Design review: a minibinder against a Polyangiaceae immunity-domain protein

A tryptophan on a strand, beside a loop bearing isoleucine and threonines, marks this site on the Immunity MXAN-0049 protein domain-containing protein from a Polyangiaceae bacterium.

Target sequence, possibly a single domain: MTAIYGTLNAKGYEIVTCESYDDIRQLADLGGTSRKGDWTPARVERTRPSRRGGNKPADLPQSSFAFIMRRPAVDALQDIIDTHGEVLPLATTDNVELFVFNPRFVIDAFDRERSTYEQIPGTSTLWIRKYVFIESAIRGIDIFRMPIPGAHSLFFSDRFVERVKAAKLKGTDFIKLWSSE

Starting binder, 67 residues: DRRDEYMLREYIFFLREIIAQNGFEDFKEELDEIVNSSDDDSDEEKKKFKRDLMELYEKLKKRKKSR

Predicted structure:
Amino acid sequence: MTAIYGTLNAKGYEIVTCESYDDIRQLADLGGTSRKGDWTPARVERTRPSRRGGNKPADLPQSSFAFIMRRPAVDALQDIIDTHGEVLPLATTDNVELFVFNPRFVIDAFDRERSTYEQIPGTSTLWIRKYVFIESAIRGIDIFRMPIPGAHSLFFSDRFVERVKAAKLKGTDFIKLWSSE
Amino acid sequence: DRRDEYMLREYIFFLREIIAQNGFEDFKEELDEIVNSSDDDSDEEKKKFKRDLMELYEKLKKRKKSR
């Protein structure tokens, strides 16, 4: 059985926001191409997700456009990082060390026949209401992005989620979007 | 329960992308107001939030249909 997950912020933990629109675009454009040779750290801030929510330090602070990690998360997941992409440093105002994951795999694993989605005529962007993935397209892959116009969400395997749990990394909730059985 | 929260976030992203691709600045302002005015978390406020988003979606469809 294969299952695929998306992410949300874990309650009580900090999130990361970009300082500028240019920083947002830099992170949103990651995927499929190494940037180690010409990367300028995007500028980010650690922030509270809501006025009343807590902001405990996160190993995996949620960002809408990116998968962001502190050093303990990078260390714990290094083997997966090495096979699935790379990490790139971010610039913070308080010298906290943060990295963004740049995925190697950009795969159209979206099963358009079994998924439910809407599209306004004359546009390419999809509103996905039910995810179904093509299992054979993502067999053995732990982290990938789909080339969905305007969307830069990352998707994660069961194995990745179990590695995060085993390492007790905090800050991100994984949400099951689909399973093969 | 958090699957609904995930899907709602994706819906908001979808609306933002359509607005941006078409330069609909009036709808951008409307969406920003809906998102910024959403509060904790009474069932009535959640229903209003979802209703406001669906109404905006219907406006977007009509705008695209007409031109």

The binder met the target mainly through helices 1 and 3. Each design changed the binder and was compared with the best so far, called the reference. All structures and binding verdicts here came from computation, not experiment.

1. F13G+F14E replaced two helix 1 rings: F13 had touched target S64, and F14 target I120, T125, L126 and W127. Computed binding went down. The binder shifted, G13 only grazed S64, and E14 kept T125 while hydrogen-bonding to the backbone of target G150. Lost nonpolar contact probably hurt, though the two changes could not be separated.

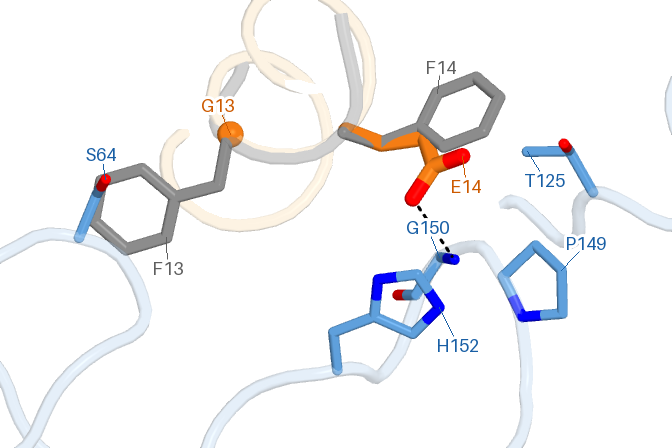
F13G+F14E near target S64, T125, G150 and H152, with the old binder overlaid on the new pose (old side chains gray, new orange, target blue). Only one of the repeated predictions is pictured each time, with dashes for its possible hydrogen bonds; the description keeps to bonds found in a majority of the models.

2. E17L put leucine in place of a helix 1 glutamate lying against target T125 and G150. It was predicted to weaken binding. L17 met target H152 instead, and binder Q21 lost its hydrogen bond to T125, suggesting that this edge suited a polar side chain.

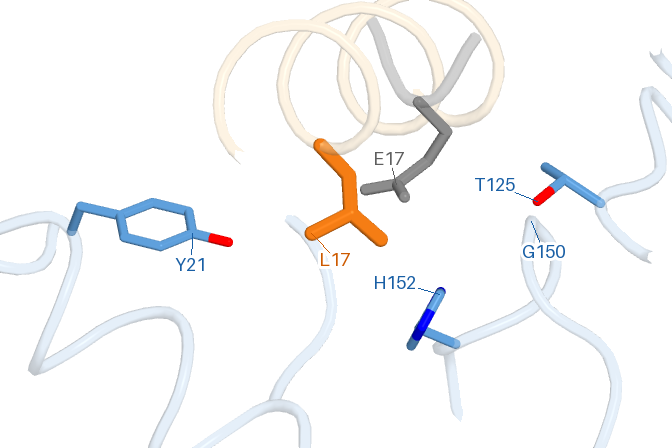
E17L with target Y21, T125, G150 and H152.

3. E17L+K50R paired that change with one in helix 3, where K50 had no lasting target contact. The design was inferior by the score. L17 only brushed target H152, while R50 lay on target W127 near the like-charged R129. Given design 2, the leucine may have been enough to explain the loss.

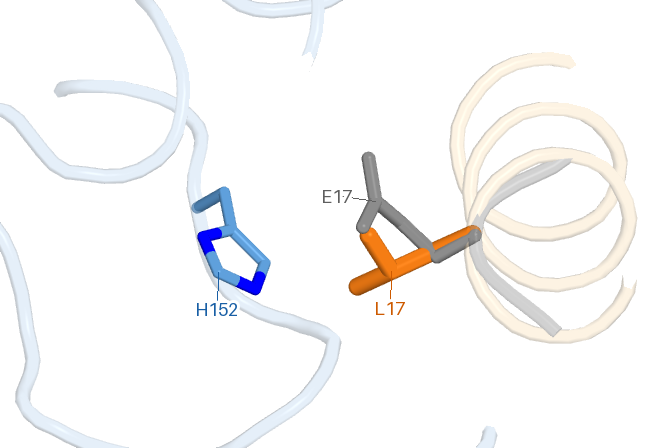
E17L beside target H152, with the old binder overlaid on the new pose.

4. K61F exchanged a helix 3 lysine resting on target I120 for an aromatic ring. Computed binding stayed about level, and the reference was kept. In a shifted pose, F61 reached target P121, but binder F14 left target L126 and W127, so gains and losses may have cancelled.

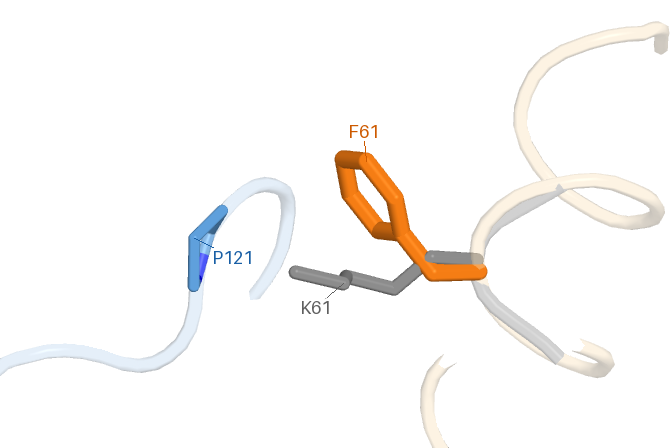
K61F beside target P121, with the old binder overlaid on the new pose.

5. R2M+Y6K altered the binder's N-terminal end. R2 had touched target L8, hydrogen-bonded to the N9 backbone and formed a salt bridge with D173; Y6 had nestled among target G6, T7, L8, Y131 and L177. The design was predicted to bind far more weakly. It could not be placed reliably on the target, suggesting that one or both of the old residues served as an anchor.

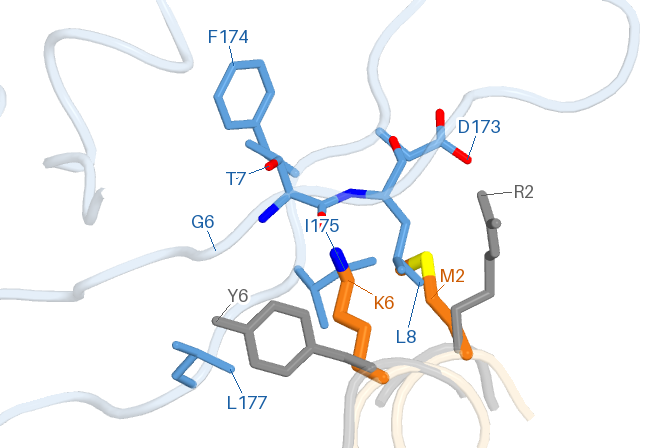
R2M+Y6K overlaid on the earlier pose, near target G6, T7, L8, D173 and L177.

6. Y11L+R16K changed two helix 1 residues: Y11 had leaned on target W127, while R16 had no steady partner on the target. The design was superior by the score and became the reference. L11 still touched W127, K16 stayed free, and binder M7 gained a backbone hydrogen bond to W127. The smaller leucine may have let the helix settle, but neither change was tested alone.

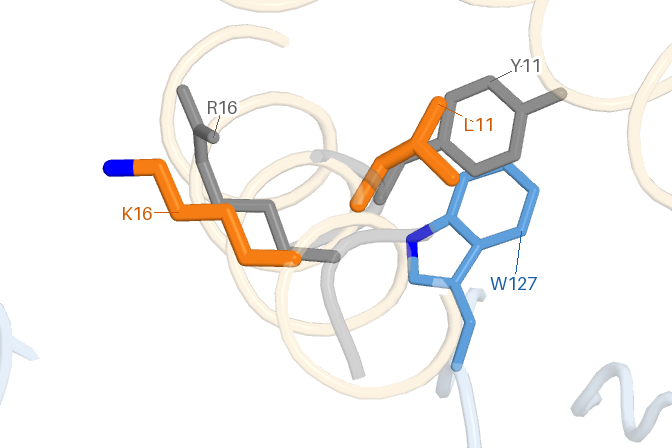
Y11L+R16K with target W127.

7. K64Y replaced a helix 3 lysine that touched target I120. Computed binding went up, and the change joined the reference. Y64 covered both I120 and target T123; binder I18 regained contact with I120, while binder L60 lost it. A broad ring plausibly fitted this loop better than a flexible, charged chain.

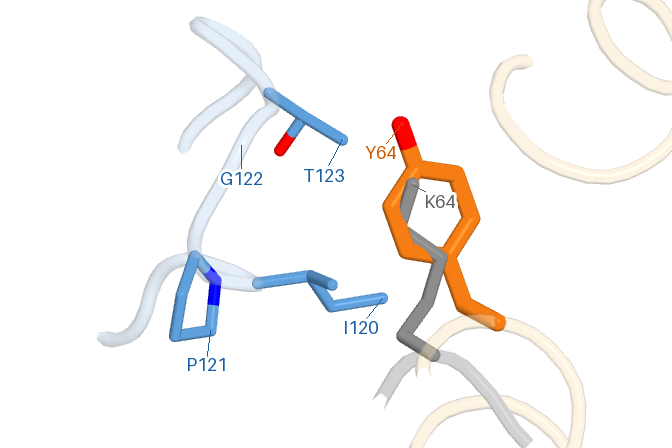
K64Y with target I120, P121, G122 and T123.

8. M7Q put an amide in helix 1, where methionine lay against target W127 and R129. Predicted binding was essentially unchanged, so M7 stayed. Q7 kept those contacts and added hydrogen bonds to the backbone and side chain of R129, which perhaps only repaid the cost of taking the amide out of water.

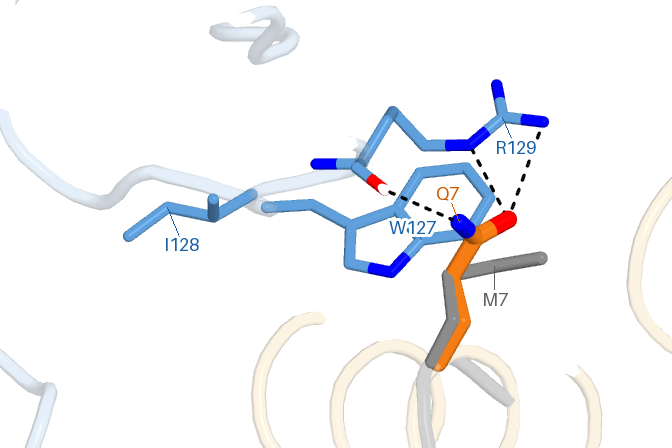
M7Q with target W127, I128 and R129.

9. K50R, now alone, changed the helix 3 lysine that lacked a steady contact. The design tied with the reference by the score and was not kept. R50 sat near target R129, and exchanging one positive charge for another apparently mattered little.

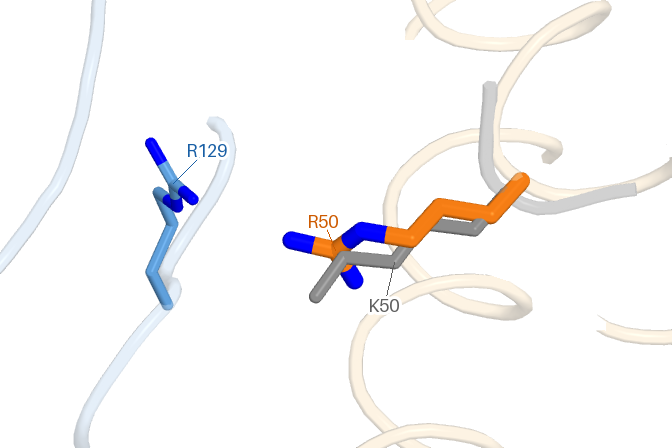
K50R with target R129.

10. F14E+K50R combined that change with removal of the ring spanning target I120, T125, L126 and W127. The pair was predicted to weaken binding. R50 again neighbored target R129. E14 hydrogen-bonded to target G150 and H152 but kept only T125 of the ring's partners. Since K50R alone was neutral, F14E was the likely cause, its polar bonds seemingly a poor substitute for hydrophobic packing.

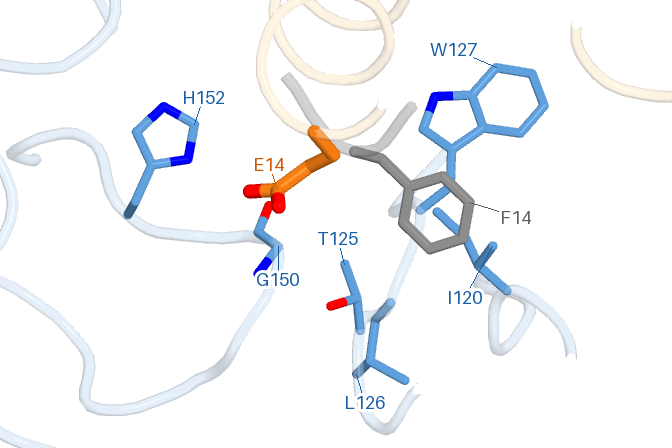
F14E with target I120, T125, L126, W127, G150 and H152.

11. D39E lengthened a binder loop residue that only skimmed target R52. Computed binding held steady, and the reference stood. E39 reached target S50 and R51 and hydrogen-bonded to the R51 backbone, contacts perhaps too peripheral to count for much.

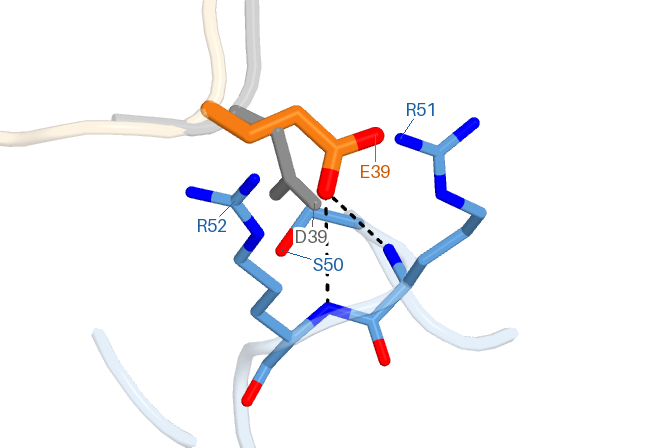
D39E with target S50, R51 and R52.

12. D39Q removed the charge from the same residue near target R52. The design was predicted to bind about as tightly as the reference and was set aside. Q39 made only glancing contact with target S50, R51 and R52, so the charge here seemed dispensable.

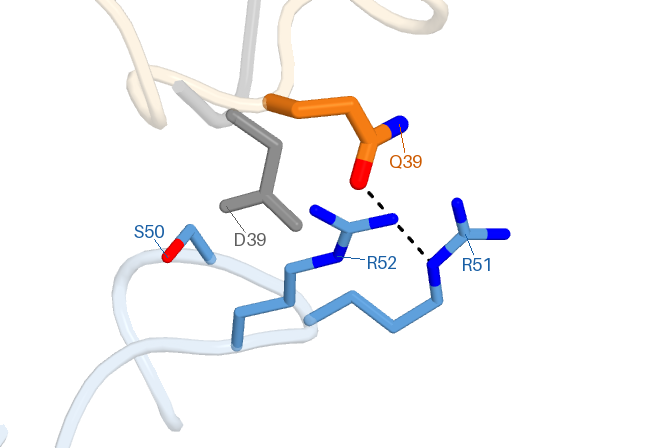
D39Q with target S50, R51 and R52.

13. D40E extended the next loop residue, which had no regular contact with the target. The score did not separate it from the reference, which remained. E40 found no partner either, probably explaining the tie.

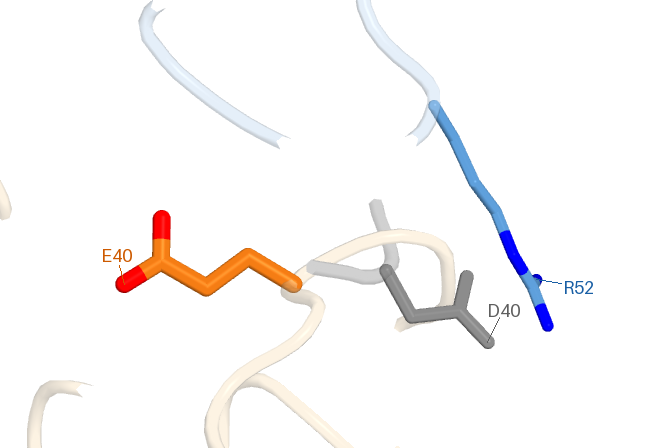
D40E with target R52.

14. M54V shortened a helix 3 side chain that rested on target W127. The design was predicted to bind more weakly. V54 no longer reached the target, and binder M7 lost both its packing and its backbone hydrogen bond with W127. Methionine's length appeared to support the wider cluster around the tryptophan.

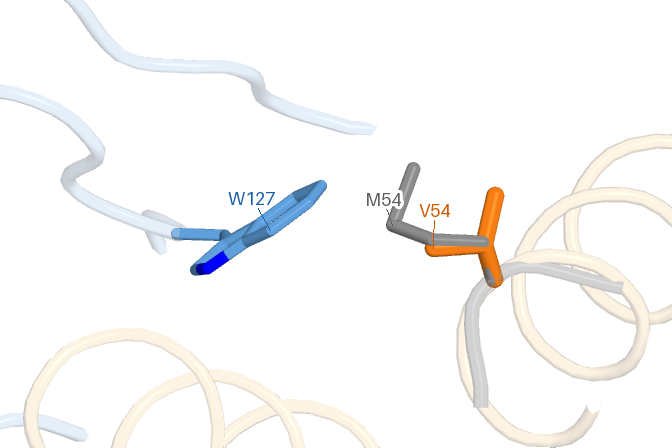
M54V with target W127.

15. R2K substituted lysine for the arginine engaging target L8, N9, D173 and I175. Computed binding was about the same, and R2 was retained. K2 preserved the D173 salt bridge and the I175 contact, suggesting that a long, positive side chain sufficed.

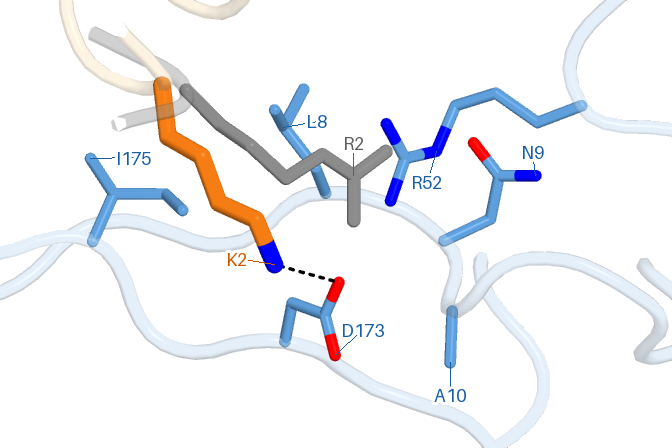
R2K with target L8, N9, R52, D173 and I175.

Design 7, carrying Y11L+R16K+K64Y, was the best overall. It was predicted to bind more tightly than the start, with a confidently modelled interface.

Final sequence: DRRDEYMLRELIFFLKEIIAQNGFEDFKEELDEIVNSSDDDSDEEKKKFKRDLMELYEKLKKRYKSR

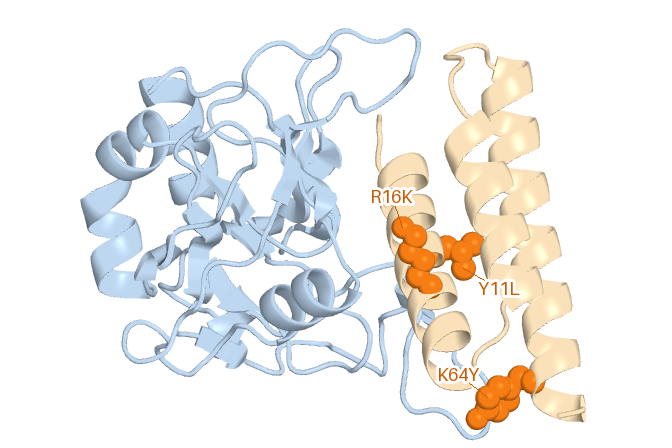
The final complex, with the target pale blue, the binder pale orange and the Y11L, R16K and K64Y side chains as orange spheres.

The predictions favored nonpolar cover for target W127 and the loop from I120 to L126. On the binder, that meant an aromatic ring at position 14, a long hydrophobic side chain at 54 and tyrosine at 64, plus leucine at 11, tested only alongside K16. Near target L8 and D173, they favored a positive residue at binder position 2 together with Y6, although the tyrosine's own share was never isolated. At binder position 17, glutamate was preferred to leucine.

The changes to avoid were an acid at 14, leucine at 17, valine at 54 and the joint loss of R2 and Y6. Extra hydrogen bonds from positions 7 and 39, a ring at 61 and conservative changes at 40 and 50 brought no predicted gain.